# Side-chain replacements in an Fv against a Nudix hydrolase domain

A strand tryptophan stood out in the site on this Nudix hydrolase domain-containing protein, part of an aromatic patch surrounded by charged residues. The binder was an antibody Fv.

Target sequence: MIHRRAVRALIITGERDVLLMRIRPPHGGDCFWIAPGGGIEDDETPEAALQRELAEELGLVDFAPGPAVWRRHHIFDWGGRRISQKEEYRIVRADRFDPVMADEAEAKVLDCFRWWPIVDLSGAVERLTPLSLASILESCLRDGAPRELPDEEVLID

Starting design: VH: EVQLVESGGGLVQPGRSLRLSCAASGFSLSIYFMHWVRQVPGKGLEWVSGIFDEDDETGYVKSVKGRFTISRDNAKNSLYLQMNSLRAEDTALYYCVKYSFNDNFGIITLSWGQGTLVTVSS VL: DIQMTQSPSTLSASVGDRVTITCRASQSIGDNLAWYQQKPGKAPKFLIYKASSLARGTPSRFSGSGDGTEFSLTISSLQPDDFATYYCLEPLIDSLTFGQGTKVEIK

Predicted complex (target, then binder):
Amino acid sequence: MIHRRAVRALIITGERDVLLMRIRPPHGGDCFWIAPGGGIEDDETPEAALQRELAEELGLVDFAPGPAVWRRHHIFDWGGRRISQKEEYRIVRADRFDPVMADEAEAKVLDCFRWWPIVDLSGAVERLTPLSLASILESCLRDGAPRELPDEEVLID
Amino acid sequence: EVQLVESGGGLVQPGRSLRLSCAASGFSLSIYFMHWVRQVPGKGLEWVSGIFDEDDETGYVKSVKGRFTISRDNAKNSLYLQMNSLRAEDTALYYCVKYSFNDNFGIITLSWGQGTLVTVSS
Amino acid sequence: DIQMTQSPSTLSASVGDRVTITCRASQSIGDNLAWYQQKPGKAPKFLIYKASSLARGTPSRFSGSGDGTEFSLTISSLQPDDFATYYCLEPLIDSLTFGQGTKVEIK
Repeated sequence: MIHRRAVRALIITGERDVLLMRIRPPHGGDCFWIAPGGGIEDDETPEAALQRELAEELGLVDFAPGPAVWRRHHIFDWGGRRISQKEEYRIVRADRFDPVMADEAEAKVLDCFRWWPIVDLSGAVERLTPLSLASILESCLRDGAPRELPDEEVLID
Repeated sequence: EVQLVESGGGLVQPGRSLRLSCAASGFSLSIYFMHWVRQVPGKGLEWVSGIFDEDDETGYVKSVKGRFTISRDNAKNSLYLQMNSLRAEDTALYYCVKYSFNDNFGIITLSWGQGTLVTVSS
Repeated sequence: DIQMTQSPSTLSASVGDRVTITCRASQSIGDNLAWYQQKPGKAPKFLIYKASSLARGTPSRFSGSGDGTEFSLTISSLQPDDFATYYCLEPLIDSLTFGQGTKVEIK
């Protein structure tokens, strides 16, 4: 079992758009959307990881890091190994920018980036990750970040 | 921009040691799986070694096990290959390789440096 | 340990030809197979993942197929840019197993 920690950025603008990445599954099937993010180093806070990851991966340096709003524990098989990944989703406030995937090889499997109006997420035809993304963001915009995080979402493949 | 820049190759006599370095930029090396892959000039690609978790679990091809050691320095964002007891058959171009996967549906991609040449000759 | 065997080792072809390269794994690897293209003096270039899925930017004349132990890469109409060496690969986290390569040469 390989253990990983990750932070995901729900990057939102003053116009209430969120940045998502569209993934095309191998062998066909419906595309789906995920938040950008990266791994947390051993002695690194989630906030520091966001600063480093968003600067390195997206070239985004001018943003306001926000609170954690969701937790997910995903256990899956990949590359001949069992992966246990714990991730948290944090609000990141930023002005709109044109994102570029810094890793050329990873860019070859990414379909595109898109700024979604948050109001459009509940009507999305393609799957959003996490599945509750629309309600998470709508609740945060309406009521602010939760005082207590919801129970960790557990996904075992 | 993701970059991998290998260095430390050169001409060395059999039985000697050499340390290869790979300087990573545009990503944090500590959160990815990293490998060394070599290619004898005019020949195919051969995996040499990998490092693949936060506890620095490592693997080696049989022909180098016990002689080569993969390691990383997260503060310098660098990967290393310590090569001891070098043999003529270790002569190759050595690539630093970033192993990446999309954790939502398991796509694997490799990012390659340009390589550093090691020549083991009397 | 898994071995990957490509055939042929060398293939002579003309522009416009249909070219097929095969890769055999010594035991089942499911669909966990990638194809890379390499030109002299360059690092390998990513073409196909999961046996049959084209990487973004791979020309549509390339296709991959197979599952288990038998895989193929096909170029439907060979172009001048396609003269290169092709490698199959099983990319595990803890090891990368390459085929020995297939050099596609101009006839």

All structures and binding outcomes here were computed predictions, not measurements. Numbering is sequential along each chain. Binder residues carry VH or VL, and unprefixed residues belong to the target.

In the starting model, VH F101 and VH I108 of CDR-H3 lay against that tryptophan, W78. CDR-H1 met E41, while the light chain reached the loops around H27 and G79.

## Variant 1: VH D103R

Swapping in VH D103R gave a far weaker predicted binder than the starting design. The aspartate, in CDR-H3, had formed a salt bridge with R8 and a hydrogen bond to Q85, though it also sat near acidic E87. The variant could not be placed reliably. In this background, arginine may have turned attraction to R8 into repulsion.

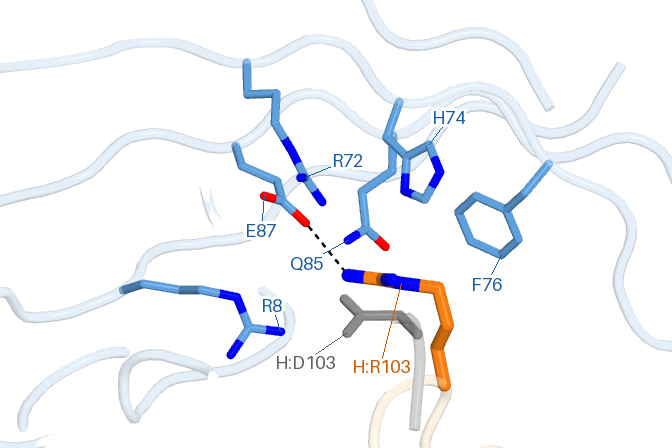
VH D103R near target R8, Q85 and E87, with the old side chain gray, the new one orange and target residues blue. The close-ups each come from a single predicted structure, whose polar contacts are dashed; the text follows the consensus of the predictions, so the two can differ.

## Variant 2: VH I107L/VL Y49R

With VH I107L/VL Y49R, the binder was predicted to hold the target much less firmly. VH I107 in CDR-H3 and VL Y49 in the framework had rested against P26 and V109. No dependable arrangement emerged afterward. Altered branching or added charge could have disturbed this nonpolar patch, but their effects were not separated.

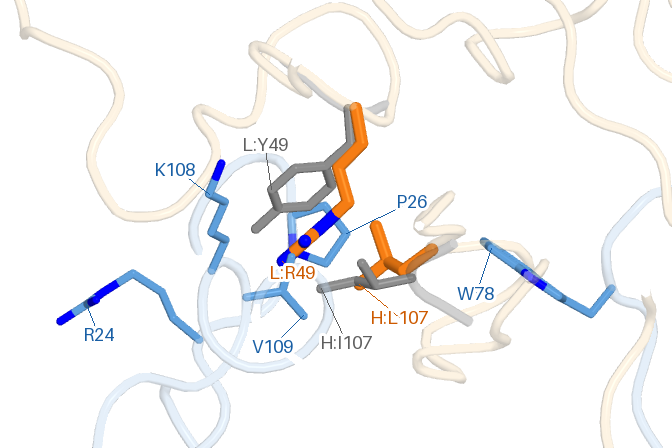
VH I107L/VL Y49R laid onto the earlier pose, near target P26 and V109.

## Variant 3: VH G106E/VL D31Y

Carrying VH G106E/VL D31Y, the binder formed a far weaker modelled interaction than the starting design. VH G106 in CDR-H3 had only grazed W78, and VL D31 in CDR-L1 had hydrogen-bonded to H27. The new contacts were uncertain. Losing either glycine's backbone freedom or that hydrogen bond might have been responsible.

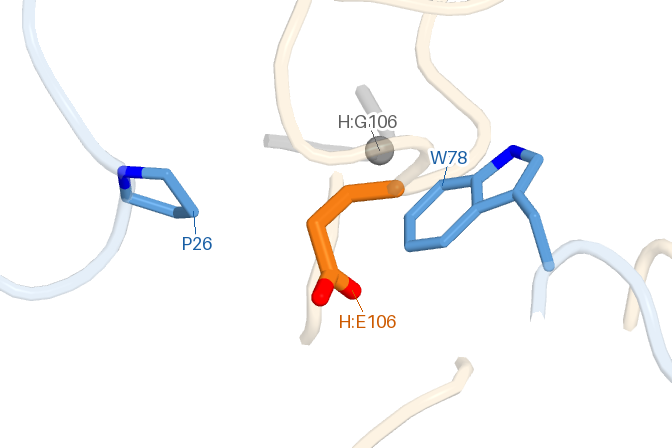
VH G106E laid onto the earlier pose, near target P26 and W78.

## Variant 4: VH D103P

VH D103P was strongly unfavorable for predicted binding, and the binder's position became unclear. Proline could not reproduce the aspartate's bonds to R8 and Q85, and its ring may also have constrained CDR-H3.

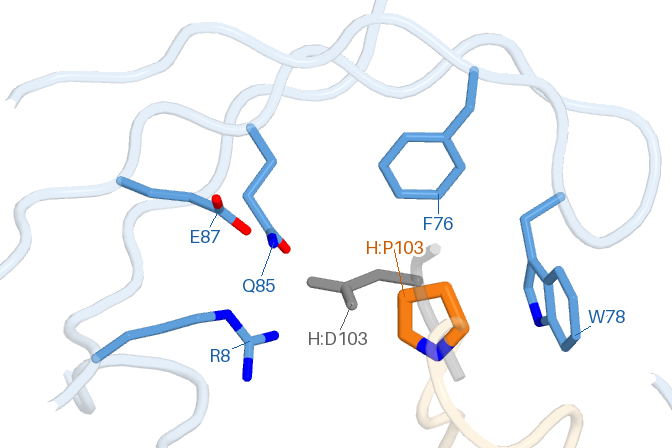
VH D103P beside target R8, Q85 and E87.

## Variant 5: VH Y99D

As for VH Y99D, this binder was computed to bind much more loosely. The CDR-H3 tyrosine had merely brushed W78 and G79, and the variant had no trustworthy placement, so contacts did not explain the loss. The ring may have supported the loop's shape.

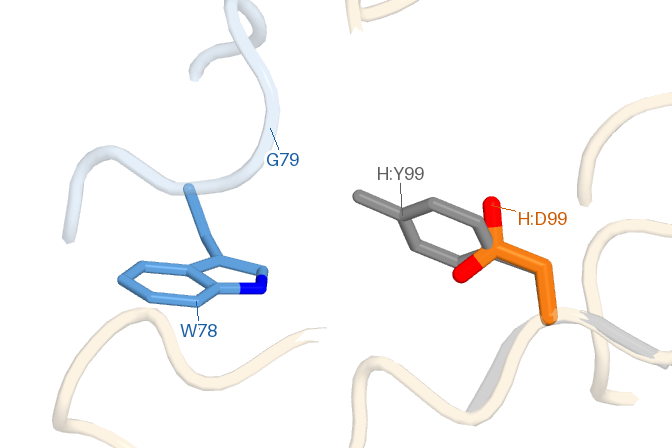
VH Y99D laid onto the earlier pose, near target W78 and G79.

## Variant 6: VH N104D

The VH N104D variant lost predicted affinity. The CDR-H3 asparagine had leaned on I34, while the aspartate's contacts could not be established. Because the side chains are similar in size, the likelier cause was the added charge or the loss of a hydrogen-bond donor.

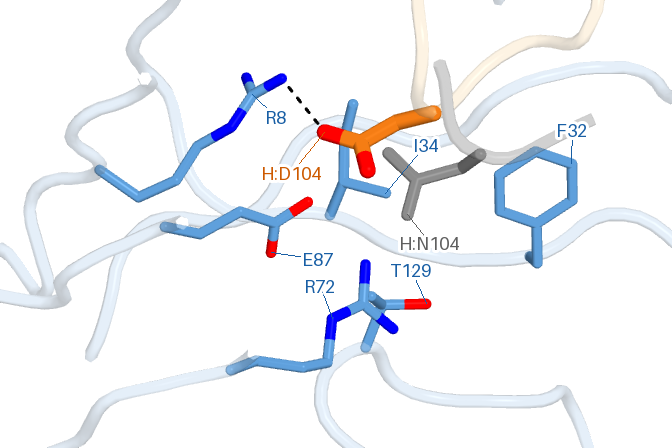
VH N104D near target I34, R72 and E87.

## Variant 7: VH S28W/VL K50T

Swapping in VH S28W/VL K50T left a weaker binder in the prediction. VH S28 in CDR-H1 had hydrogen-bonded to E41, touched R52 and made a backbone hydrogen bond to E56. VL K50 in CDR-L2 had engaged P26 and H27. With no reliable new geometry, tryptophan's bulk and threonine's shorter reach both remained possible causes.

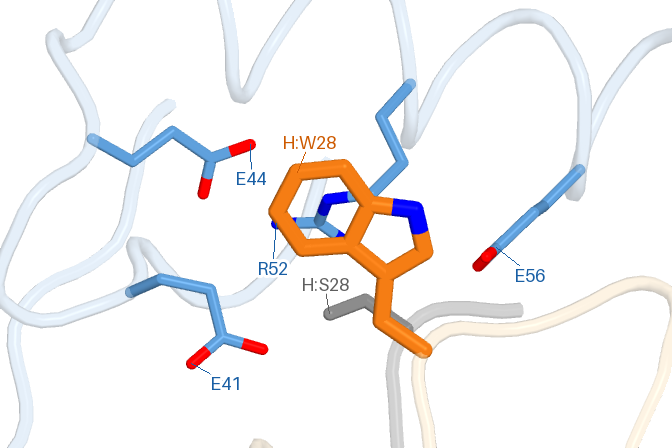
VH S28W near target E41, R52 and E56.

## Variant 8: VH Y32R/VL I93F

With VH Y32R/VL I93F, the modelled binder held the target far less firmly, so the starting design remained the best design so far. VH Y32 in CDR-H1 had only skimmed E57 and E106. VL I93 in CDR-L3 had nestled among I2, W78, G79 and R81, with a backbone hydrogen bond to G79. Phenylalanine may have crowded that niche, but the pose was uncertain and the arginine could also have contributed.

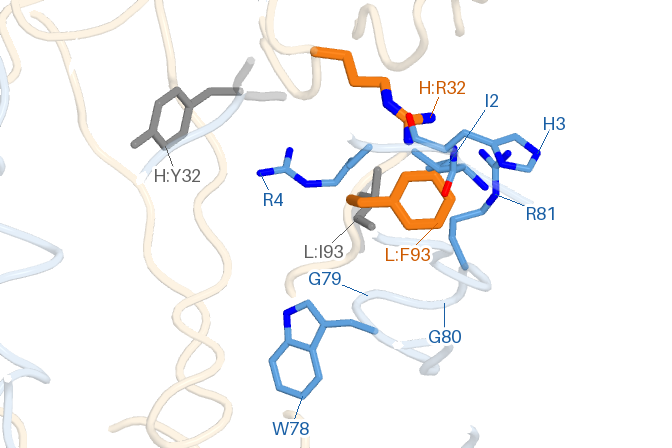
VH Y32R/VL I93F laid onto the earlier pose, near target I2, W78, G79 and R81.

## Variant 9: VH I108E

Carrying VH I108E, the binder formed a stronger predicted interaction and became the best design so far. Isoleucine had packed against W78, whereas glutamate made only glancing contact, and the pose shifted. VH Y99 gained a hydrogen bond to W78, VH F105 reached M21 and VH S30 met D42. Hydrogen bonds from VH S28 to E41 and VH I31 to R4 disappeared, as did packing of VH V2 against target D103. The benefit probably came from this repositioning more than from glutamate's own contact.

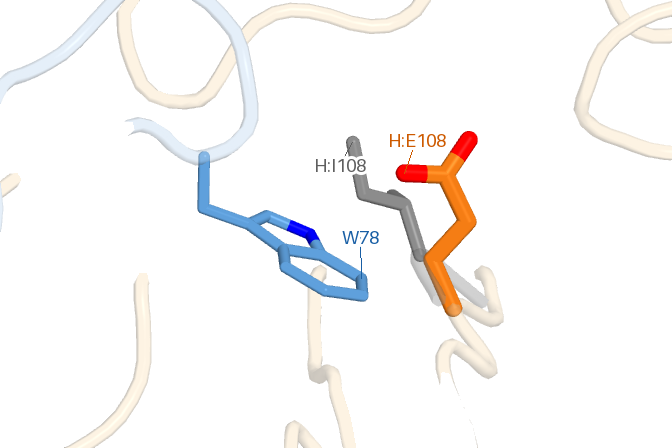
VH I108E beside target W78, with the old binder laid onto the new pose.

## Variant 10: VH E54Q/VH N102R

Added to the VH I108E design, VH E54Q/VH N102R was highly unfavorable for computed binding. VH E54 in CDR-H2 had scarcely reached target H3, but VH N102 in CDR-H3 had hydrogen-bonded to E106. No convincing complex emerged. Arginine may have been too long despite its complementary charge, although neither replacement was tested alone.

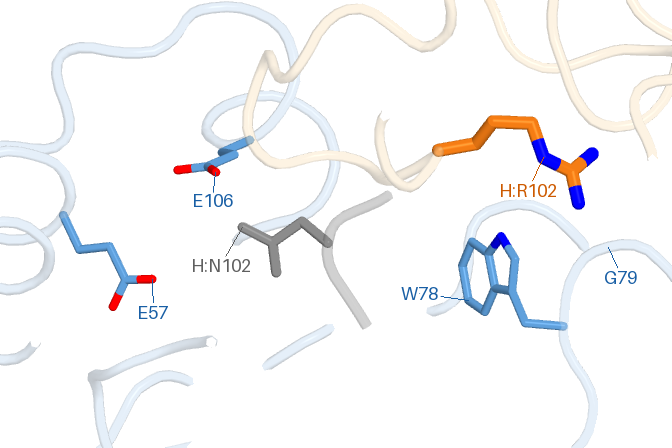
VH N102R laid onto the earlier pose, near target E57 and E106.

## Variant 11: VH D103W/VL D31E

For VH D103W/VL D31E, the prediction was much looser binding than the best design so far. VH D103 had by now formed salt bridges with R4 and R8 while contacting F76 and Q85, and VL D31 hardly met H27. The variant's placement was unresolved. Trading those salt bridges for a bulky neutral ring was a plausible, unisolated cause.

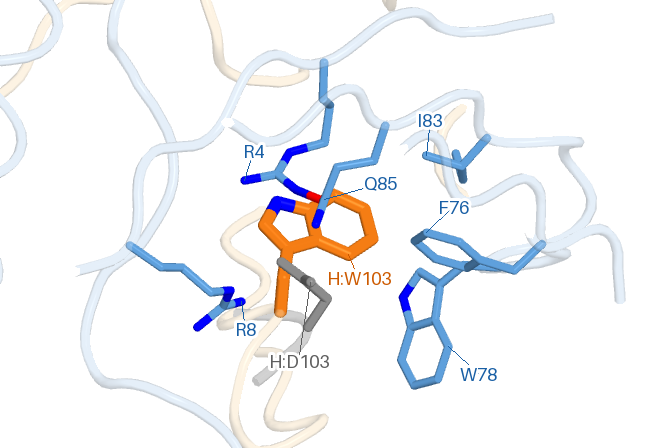
VH D103W among target R4, R8, F76 and Q85.

## Variant 12: VH D103R

The VH D103R variant, now built on VH I108E, gained predicted affinity and was carried forward. Arginine gave up the aspartate's bonds to R4, R8 and Q85, along with its like-charge approach to E87. It lay instead along H74, F76 and W78 and formed a salt bridge with D157, a setting suited to a flat, positive guanidinium group. VH F105 gained contact with I34 and VL K50 with W78, while VH I31 left E41.

The same replacement had been very costly in the starting design. Only VH I108E distinguished the backgrounds, so its shifted pose or added negative charge presumably accommodated the arginine.

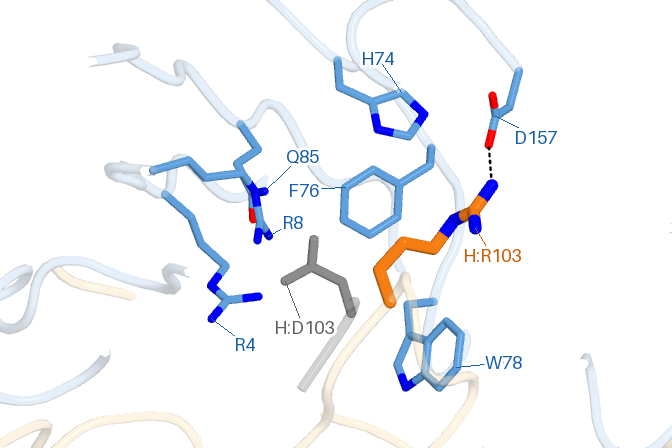
VH D103R near target R8, H74, F76, W78 and D157.

## Variant 13: VH F105L

Swapping in VH F105L left predicted binding about level with the best design so far, and the replacement was not adopted. The smaller CDR-H3 side chain kept I23, E106 and V109 but no longer reached M21, I34 or M101. VH Y99 lost packing against W78, and VH N102 lost its hydrogen bond to E106. New hydrogen bonds from VH N104 to R72 and E87 may have compensated.

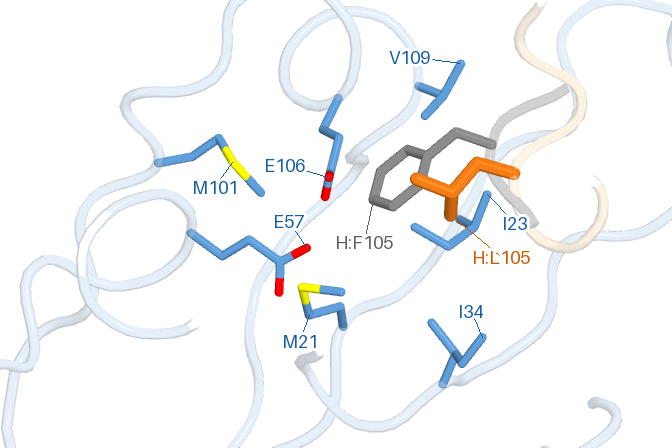
VH F105L among target M21, I23, I34, M101 and V109.

## Variant 14: VH I31S/VH F105L

With VH I31S/VH F105L, the binder was predicted to hold the target more firmly, and both replacements were kept. VH I31 in CDR-H1 had lacked a stable partner, whereas serine sat against E41 and hydrogen-bonded to the D42 backbone. VH S28 and VH Y32 also gained hydrogen bonds to E41. Leucine's contacts and the losses at VH Y99 and VH N102 matched the previous variant. Since leucine alone was neutral, the gain pointed to serine, which probably let the loop settle against this acidic stretch.

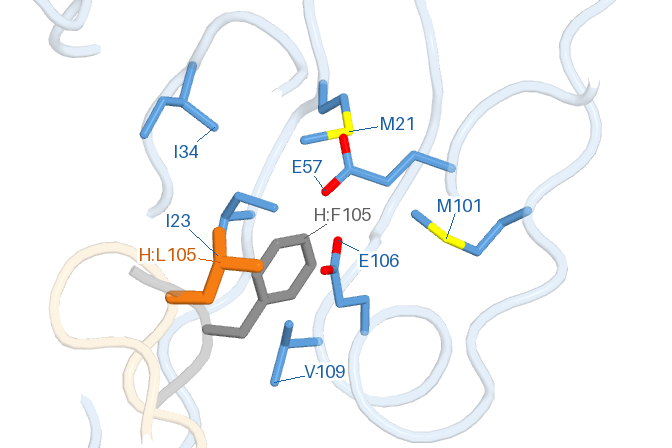
VH F105L near target I23, E106 and V109.

## Variant 15: VL L92D

Carrying VL L92D, the binder formed a far weaker computed interaction than the best design so far. The CDR-L3 leucine had covered G79, and the variant found no well-defined position. Glycine offers no countercharge, so burying a carboxylate there was probably costly.

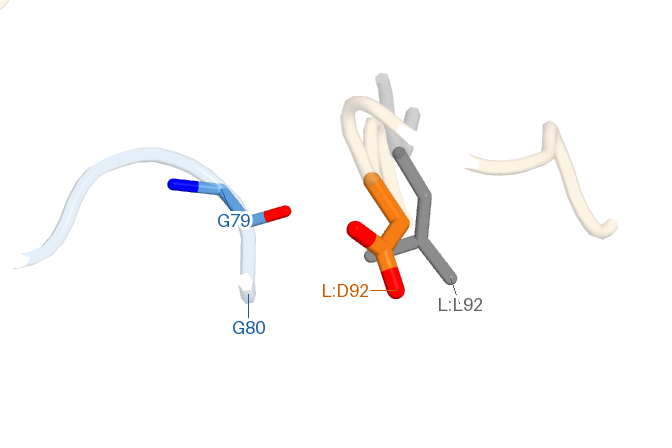
VL L92D beside target G79 and G80.

## Variant 16: VH F101I

VH F101I was strongly unfavorable for modelled binding. Phenylalanine had fitted against R4, F76, W78 and I83, with a backbone hydrogen bond to R4. Isoleucine's contacts could not be assigned, but a shorter, branched side chain likely could not replace a flat ring among arginine and aromatic neighbors.

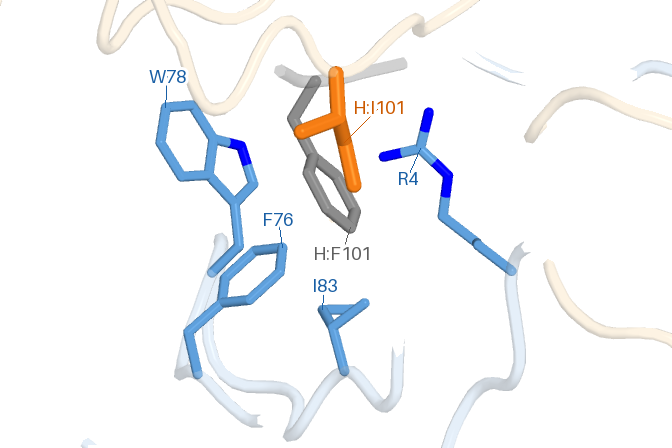
VH F101I among target R4, F76, W78 and I83.

## The resulting design

The best design overall was variant 14, carrying VH I31S/D103R/F105L/I108E with VL unchanged. Its predicted binding was far better than the starting design's, and its interface was modelled with confidence.

Final design: VH: EVQLVESGGGLVQPGRSLRLSCAASGFSLSSYFMHWVRQVPGKGLEWVSGIFDEDDETGYVKSVKGRFTISRDNAKNSLYLQMNSLRAEDTALYYCVKYSFNRNLGIETLSWGQGTLVTVSS VL: DIQMTQSPSTLSASVGDRVTITCRASQSIGDNLAWYQQKPGKAPKFLIYKASSLARGTPSRFSGSGDGTEFSLTISSLQPDDFATYYCLEPLIDSLTFGQGTKVEIK

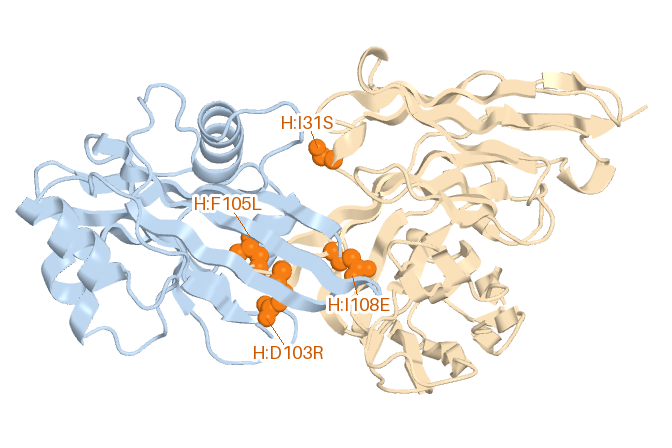
The whole final complex, with the target pale blue, the binder pale orange and side chains that differ from the start as orange spheres.

## What this target wants from a binder

The predictions favored a CDR-H3 built around target F76 and W78. That meant an aromatic ring at VH 101, with tyrosine at VH 99 and glutamate at VH 108 each hydrogen-bonding to W78 in the final model. Arginine at VH 103 linked this patch to D157, but helped only once VH I108E was present. VH 104 did better as a neutral amide than as an acid, and VH 105 accepted either phenylalanine or leucine against I23 and V109.

Around that center, the models favored a small polar residue at VH 31, facing E41 and D42. They retained nonpolar VL L92 and VL I93 over G79, and acidic VH E57 and VL D94 beside R81, though those acids were never varied.

The predictions argued against aspartate at VH 99, VH 104 or VL 92, proline at VH 103 and isoleucine at VH 101. The unfavorable paired replacements counted only against those combinations, and a replacement rejected in one pose could merit another test after the pose moved.